# Designing a minibinder for UPF0122 protein E7679_02055

The target is UPF0122 protein E7679_02055 from Eubacteriales.

Target sequence: MFEKNLHIGYLLDFYGDILPERKRSVMDMYYNEDLSLAEIAAEIGISRQGVRDIIKKAEDELSFYEEKLGLAQKLRNTEEHANKLVSLAAKMELPDEFTAELDILTKIISE

Starting binder sequence: MKRRRRKRRKRRRRMSERIIAIMERLNKLFKILEETNGSSEDYEIMLIMIIEMAEKIEEFAKEVQ

The predicted pose of the binder on its target:
Amino acid sequence: MFEKNLHIGYLLDFYGDILPERKRSVMDMYYNEDLSLAEIAAEIGISRQGVRDIIKKAEDELSFYEEKLGLAQKLRNTEEHANKLVSLAAKMELPDEFTAELDILTKIISE
Amino acid sequence: MKRRRRKRRKRRRRMSERIIAIMERLNKLFKILEETNGSSEDYEIMLIMIIEMAEKIEEFAKEVQ
Repeated sequence: MFEKNLHIGYLLDFYGDILPERKRSVMDMYYNEDLSLAEIAAEIGISRQGVRDIIKKAEDELSFYEEKLGLAQKLRNTEEHANKLVSLAAKMELPDEFTAELDILTKIISE
Repeated sequence: MKRRRRKRRKRRRRMSERIIAIMERLNKLFKILEETNGSSEDYEIMLIMIIEMAEKIEEFAKEVQ
């Protein structure tokens, strides 16, 4: 099925800079701008099938990078740890400065 | 319209810059907690959790290299 893969959108954040410019641009339009295949095809001047082919190859490349490097999974584990800090902090009396910095940390990790 | 690409999202920070930013925040959290002079069990647990996160981020940094 040629449906949007939400996991691939996440991998694009980690490995998108490794993709050739054209693949990167198409993937940004598809996953980050939510453009349809038809809209992307019109934007870059190729057929809908050409857009499908680009997306499929880019998805395979991103999946391969994550299989070899595992960076998205490791940062997701860090996000889980940050959420545990938030939970513990919620039951403590901590300075407003600490809570503000913790919020900044969680936003950086979930970027 | 003239800044469309610039205003989209700031999610494409380089991973090395992201790691540095995370470490900076963990260090600041540690300093604030240390200066709070807490002695409860929850304060000690929080300090340990921050240290463990810093160790895991250092491990991650080695893999990104």

All structures, and all verdicts on whether a change strengthens, weakens or maintains binding, are computed rather than measured.

## The binder's loop and helical core

Problem 1. The starting design is the first template, the best design so far. What does p.Arg13His, in the loop after its first helix, do?

Solution. Affinity is expected to stay about the same. Arg13 forms a salt bridge with target Glu111, whereas the shorter, mostly neutral histidine finds no lasting partner. That bridge appears dispensable, and the template stays as it is.

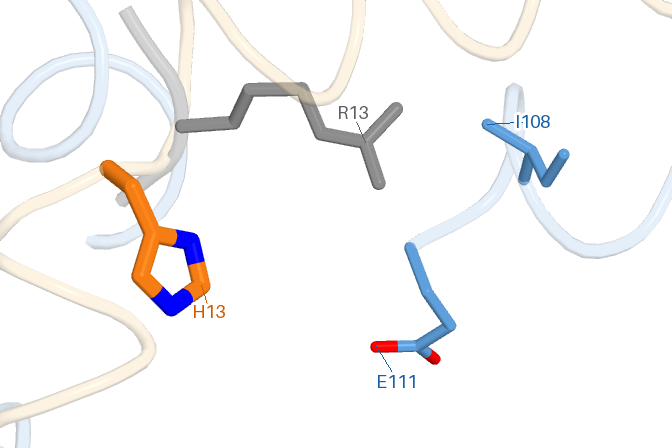
The p.Arg13His change near target Ile108 and Glu111, with the old side chain gray, the new one orange and target residues blue. Only one of the repeated predictions is pictured each time, with dashes for its possible hydrogen bonds; only those that persist from model to model count as bonds in the text.

Problem 2. How does the binder fare with p.Arg18Tyr in its second helix and p.Met46Trp in its third?

Solution. It is expected to be a far weaker binder, and the template is retained. Arg18 hydrogen-bonds to the target backbone at Ile108, Ile109 and Glu111, while Met46 lies among target Leu85, Leu88, Ala89, Met92, Leu94 and Phe98. The variant cannot be placed reliably, so its contacts are unknown. Tyrosine may fail to replace the hydrogen bonds, or tryptophan may be too bulky, but this step cannot separate the two.

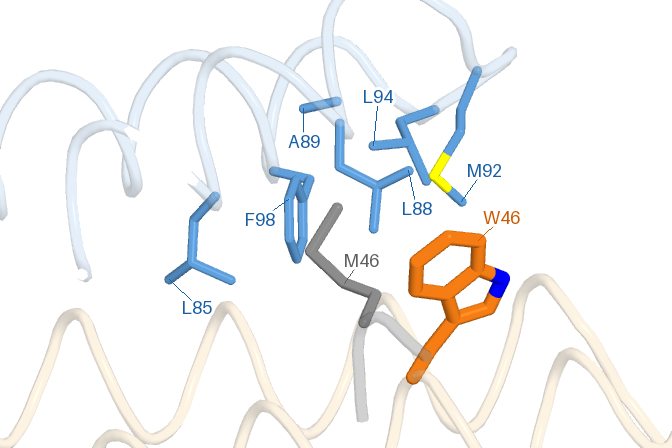
The p.Met46Trp change, overlaid on the template's pose, among target Leu85, Leu88, Met92 and Phe98.

Problem 3. What follows from p.Ile32Phe in the second helix?

Solution. This change is expected to reduce affinity and is dropped. Ile32 rests against target Glu97 and Phe98; phenylalanine keeps Phe98 but exchanges Glu97 for Pro95. Binder Ile50 also loses target Phe98, and binder Val64 loses target Leu71, suggesting that the larger ring disturbs the wider fit.

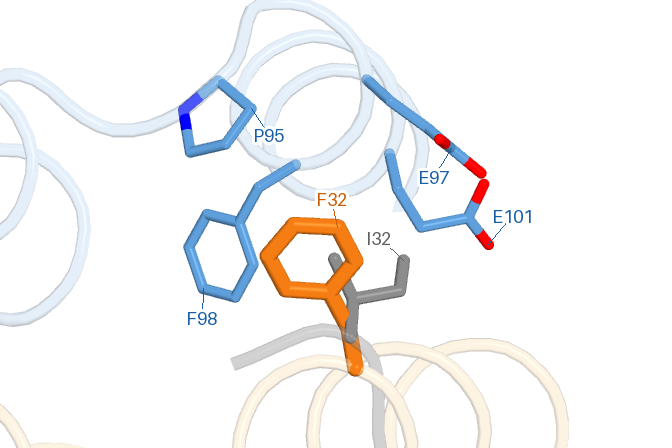
The p.Ile32Phe change beside target Pro95, Glu97, Phe98 and Glu101.

## The binder's first helix

Problem 4. What is the effect of p.Arg8Gly with p.Arg9Leu in the highly basic first helix?

Solution. The pair is expected to preserve affinity, leaving the template in place. Arg8 only grazes target Glu33, and Arg9 target Asn32. Afterward, Gly8 brushes that asparagine and Leu9 has no stable contact, so there seems to be little here to lose.

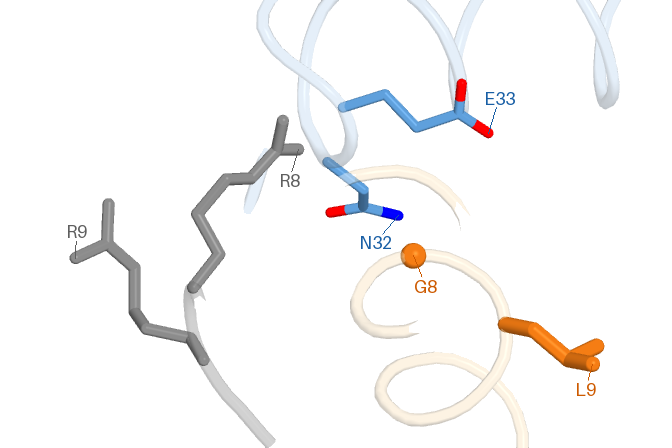
The p.Arg8Gly and p.Arg9Leu changes near target Asn32 and Glu33, with the old binder overlaid on the new pose.

Problem 5. In the same helix, what comes of p.Arg9Tyr with p.Lys10Arg?

Solution. No real shift in affinity is expected, and neither change is kept. Tyr9 lies against target Asn32 and Glu33 more fully than the arginine does, while binder position 10 has no steady partner with either side chain. Extra contact at this polar patch apparently adds little.

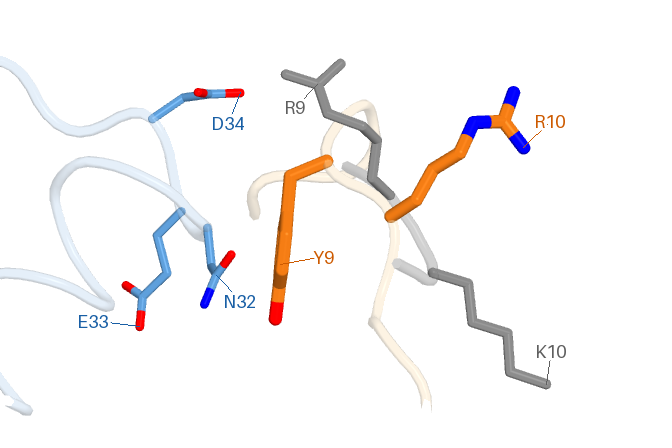
The p.Arg9Tyr and p.Lys10Arg changes near target Asn32, Glu33 and Asp34, with the old binder overlaid on the new pose.

## From target Leu85 to Glu111

Problem 6. What happens when p.Ile32Tyr in the second helix accompanies p.Ile50Phe in the third?

Solution. Together they are expected to reduce affinity sharply, so both are discarded. In the template, both isoleucines touch target Phe98, and Ile50 also meets target Leu85. No dependable model of the new complex emerges. Crowding by the added rings would fit step 3, although neither change is tested alone.

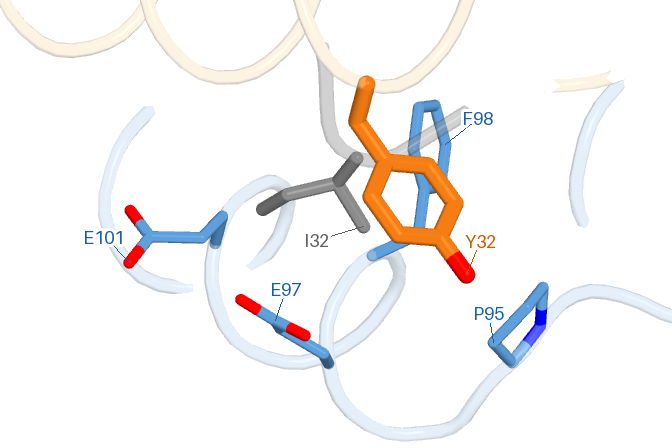
The p.Ile32Tyr change with target Pro95, Glu97, Phe98 and Glu101.

Problem 7. How does p.Met46Ile, in the third helix, compare with the template?

Solution. The variant is expected to bind about equally well and is not adopted. Isoleucine retains target Leu85, Leu88, Ala89 and Met92 but lacks methionine's reach to Leu94 and Phe98. That reach therefore seems unnecessary at this position.

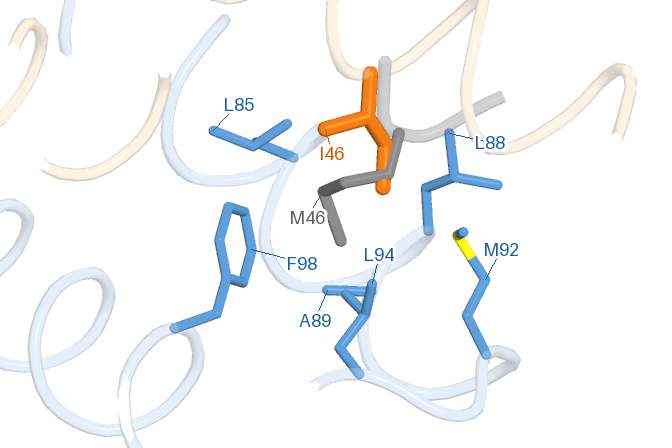
The p.Met46Ile change among target Leu85, Leu88, Ala89, Met92, Leu94 and Phe98.

Problem 8. What do p.Ala21Arg and p.Leu29Ser do together in the second helix?

Solution. They are expected to leave affinity much as it is, and the template stands. Arg21 keeps alanine's contact with target Ile108 and adds a salt bridge to target Glu111. Leu29 touches target Phe98, Glu101 and Leu102, of which the small, polar serine holds only Phe98. A gain may offset a loss, or both may matter little.

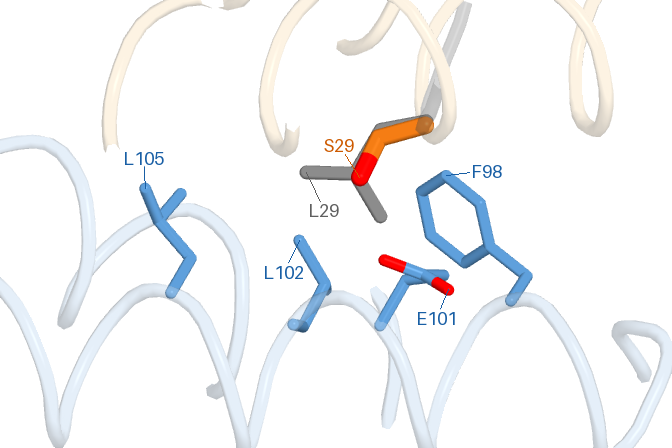
The p.Leu29Ser change facing target Phe98, Glu101, Leu102 and Leu105.

Problem 9. Back in the loop, what does p.Arg13Lys do?

Solution. A comparable binder is expected, and the template keeps arginine. Lysine preserves the positive charge, yet the salt bridge to target Glu111 fades to a marginal contact. As in step 1, the bridge seems to contribute little.

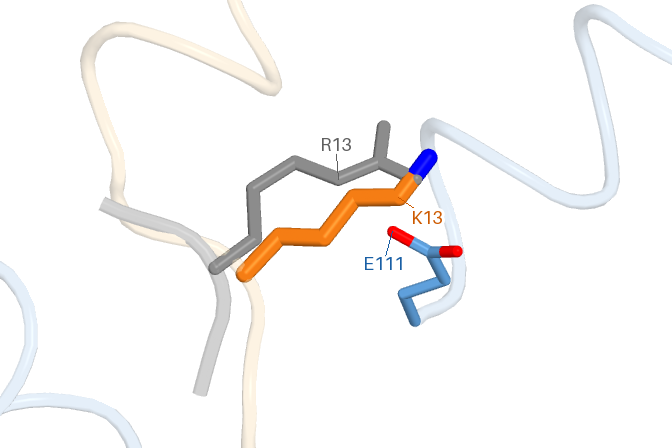
The p.Arg13Lys change near target Glu111, with the old binder overlaid on the new pose.

## The C-terminal half of the binder's third helix

Problem 10. What results from p.Lys56Arg with p.Glu63Trp, both in the third helix?

Solution. Affinity is expected to hold roughly steady, so neither is carried forward. Lys56 has no stable target contact, and Arg56 merely skims target His81. Replacing Glu63 removes a salt bridge to target Lys74, while tryptophan settles against target Leu69 and Leu71. Binder Val64 loses that last leucine, so the exchanges may cancel.

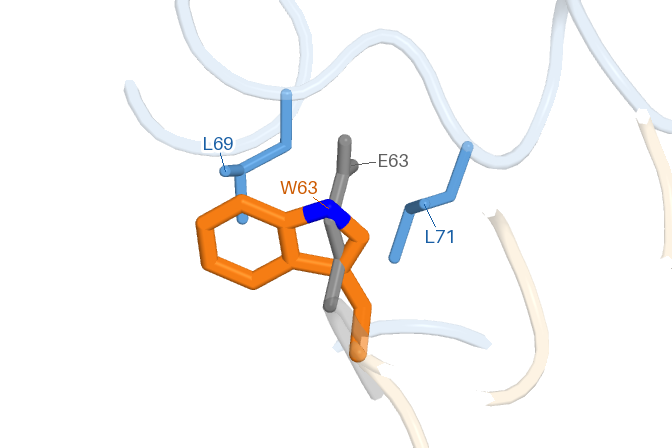
The p.Glu63Trp change beside target Leu69 and Leu71, with the old binder overlaid on the new pose.

Problem 11. How does the binder respond to p.Arg12Gln in the loop plus p.Glu63Tyr?

Solution. This pair is expected to preserve affinity, and the template is unaltered. Gln12 reaches target Glu111, whereas Arg12 has no consistent partner. Tyr63 gives up the bridge to target Lys74 and meets target Leu71, which binder Val64 again loses. The ring may simply substitute one nonpolar contact for another.

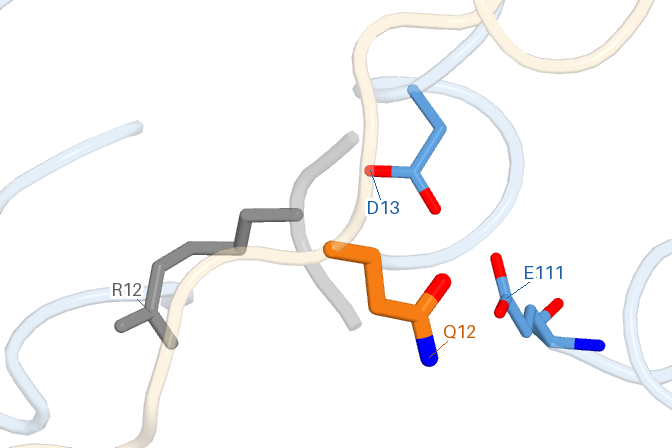
The p.Arg12Gln change with target Asp13 and Glu111, with the old binder overlaid on the new pose.

Problem 12. What is the effect of p.Lys56Ile with p.Glu63Ile in the third helix?

Solution. These changes are expected to enhance affinity, and the variant becomes the template. Unlike the lysine, Ile56 lies against target Lys74. Ile63 trades glutamate's salt bridge for target Leu69 and Leu71, and binder Val64 keeps its contact. Compact nonpolar side chains plausibly suit these leucines and the hydrocarbon stem of the target lysine, but neither change can be credited alone.

Other contacts shift too. Binder Met49 meets target His81, binder Glu52 hydrogen-bonds to that histidine, and binder Met53 gains target Thr78. Meanwhile, binder Arg25 and Ile50 lose target Ile108 and Phe98, respectively.

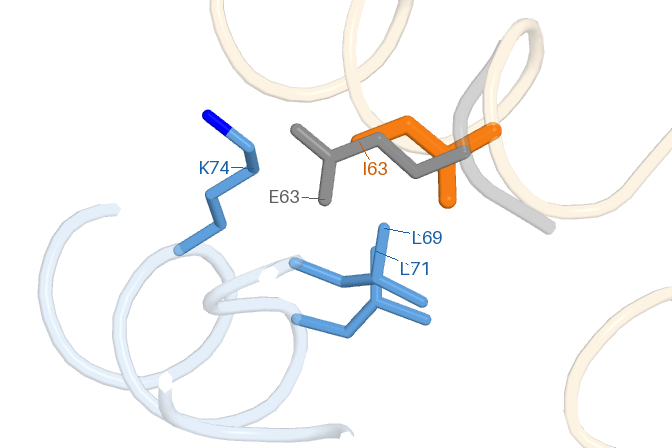
The p.Glu63Ile change near target Leu69, Leu71 and Lys74, with the old binder overlaid on the new pose.

Problem 13. On this template, what does p.Met53Leu do midway along the third helix?

Solution. The result is expected to be a weaker binder, so methionine stays. Met53 spans target Thr78, His81 and Ala82, but leucine misses the histidine, as do binder Met49 and Glu52. New contacts, including binder Ile56 with that histidine and binder Ile50 with target Phe98, apparently do not compensate. A flexible, unbranched chain may fit this surface better.

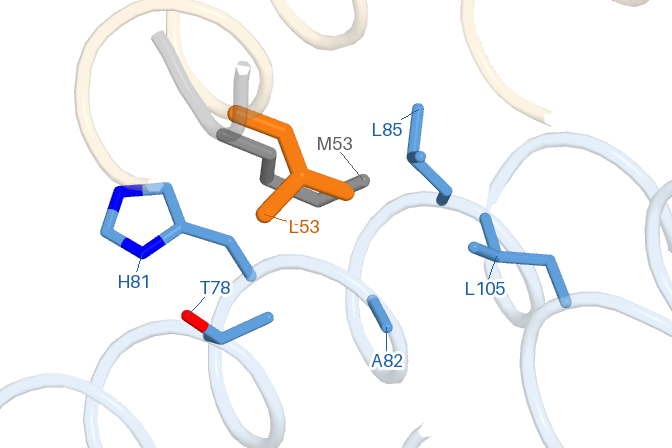
The p.Met53Leu change among target Thr78, His81, Ala82, Leu85 and Leu105.

Problem 14. Further along the same helix, what comes of p.Glu59Lys?

Solution. It is expected to reduce affinity and is set aside. In the current template, Glu59 forms a salt bridge with target Lys74, which Lys59 scarcely reaches. Replacing an attractive pair with like charges probably explains the decline.

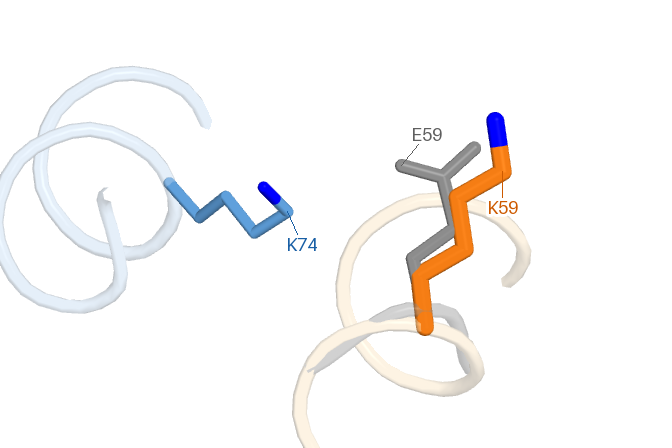
The p.Glu59Lys change beside target Lys74.

## The surfaces around target Met92 and Phe14

Problem 15. How does p.Met46Ala, early in the third helix, affect the design?

Solution. The variant is expected to be a stronger binder and takes over as the template. Of methionine's broad set of nonpolar partners, alanine retains only target Met92, so its own contacts do not explain the gain. Elsewhere, binder Ile50 regains target Phe98 and binder Met53 reaches target Leu105, although binder Met49 loses target His81. A very small residue may let the helix seat better, which would fit the neutral isoleucine of step 7 and the steep decline of the tryptophan-containing pair in step 2.

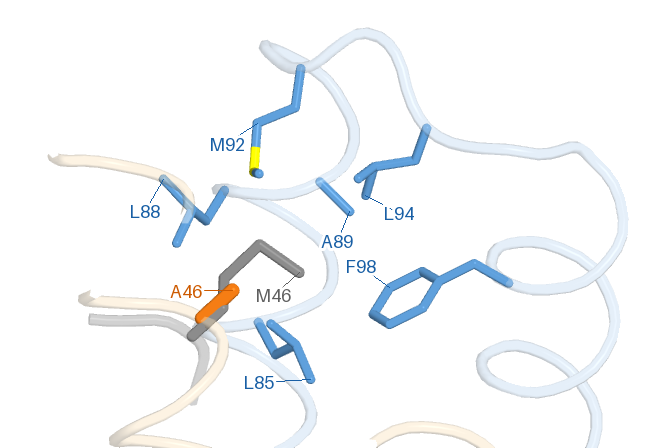
The p.Met46Ala change among target Leu85, Leu88, Ala89, Met92, Leu94 and Phe98.

Problem 16. What happens with p.Met15Trp in the second helix and p.Phe60Met in the third?

Solution. The pair is expected to reduce affinity, and the template is kept. Met15 touches target Asp13 and Phe14, while Trp15 touches target Phe14, Leu71 and Leu75. At binder position 60, methionine keeps target Leu71 and Lys74 but swaps Phe14 for Leu75. This shared patch may prefer the original arrangement of ring and flexible chain, though either change could be responsible.

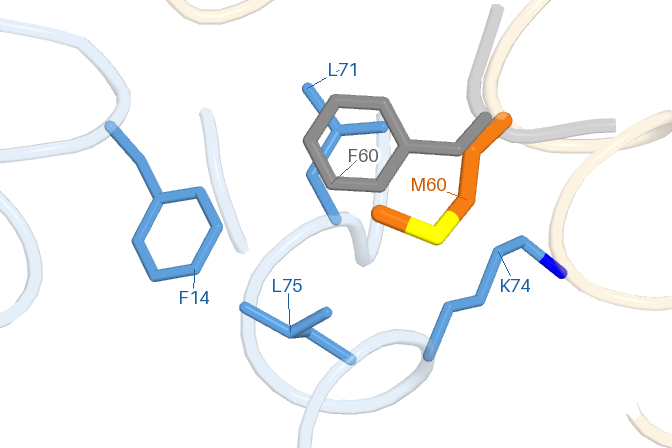
The p.Phe60Met change beside target Phe14, Leu71, Lys74 and Leu75.

## The whole interface

The best design carries p.Met46Ala, p.Lys56Ile and p.Glu63Ile, and is expected to be a far stronger binder than the starting design.

Final binder sequence: MKRRRRKRRKRRRRMSERIIAIMERLNKLFKILEETNGSSEDYEIALIMIIEMAEIIEEFAKIVQ

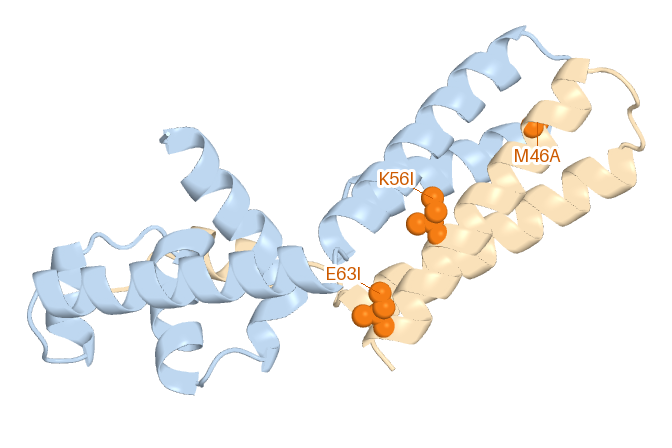
The final complex, with the target pale blue, the binder pale orange and side chains that differ from the start as orange spheres.

The predictions favor a largely nonpolar face built from the binder's second and third helices. Binder Ile22, Leu26, Leu29, Ile32, Leu33 and Ile50 cover the target surface from Phe98 to Ile109. Along the third helix, the favored choices are a small alanine at 46, a flexible methionine at 53 and, as a pair, isoleucines at 56 and 63. Binder Met15 and Phe60 together cover target Phe14.

Polar contacts border this face in the model. Binder Arg18 holds the target's C-terminal backbone, binder Arg25 and Lys28 pair with target Glu101, binder Glu52 meets target His81, and binder Glu59 pairs with target Lys74. Of these, only Glu59 is tested alone, and it is preferred to lysine. The changes tried in the first helix and loop make little predicted difference.

The predictions argue against phenylalanine at binder position 32, leucine at 53 and lysine at 59. They also disfavor the pairs that put aromatic residues at 18 and 46 or at 32 and 50, and tryptophan at 15 with methionine at 60. Overall, they favor side chains that let the whole helical face fit over those that make the most contacts individually.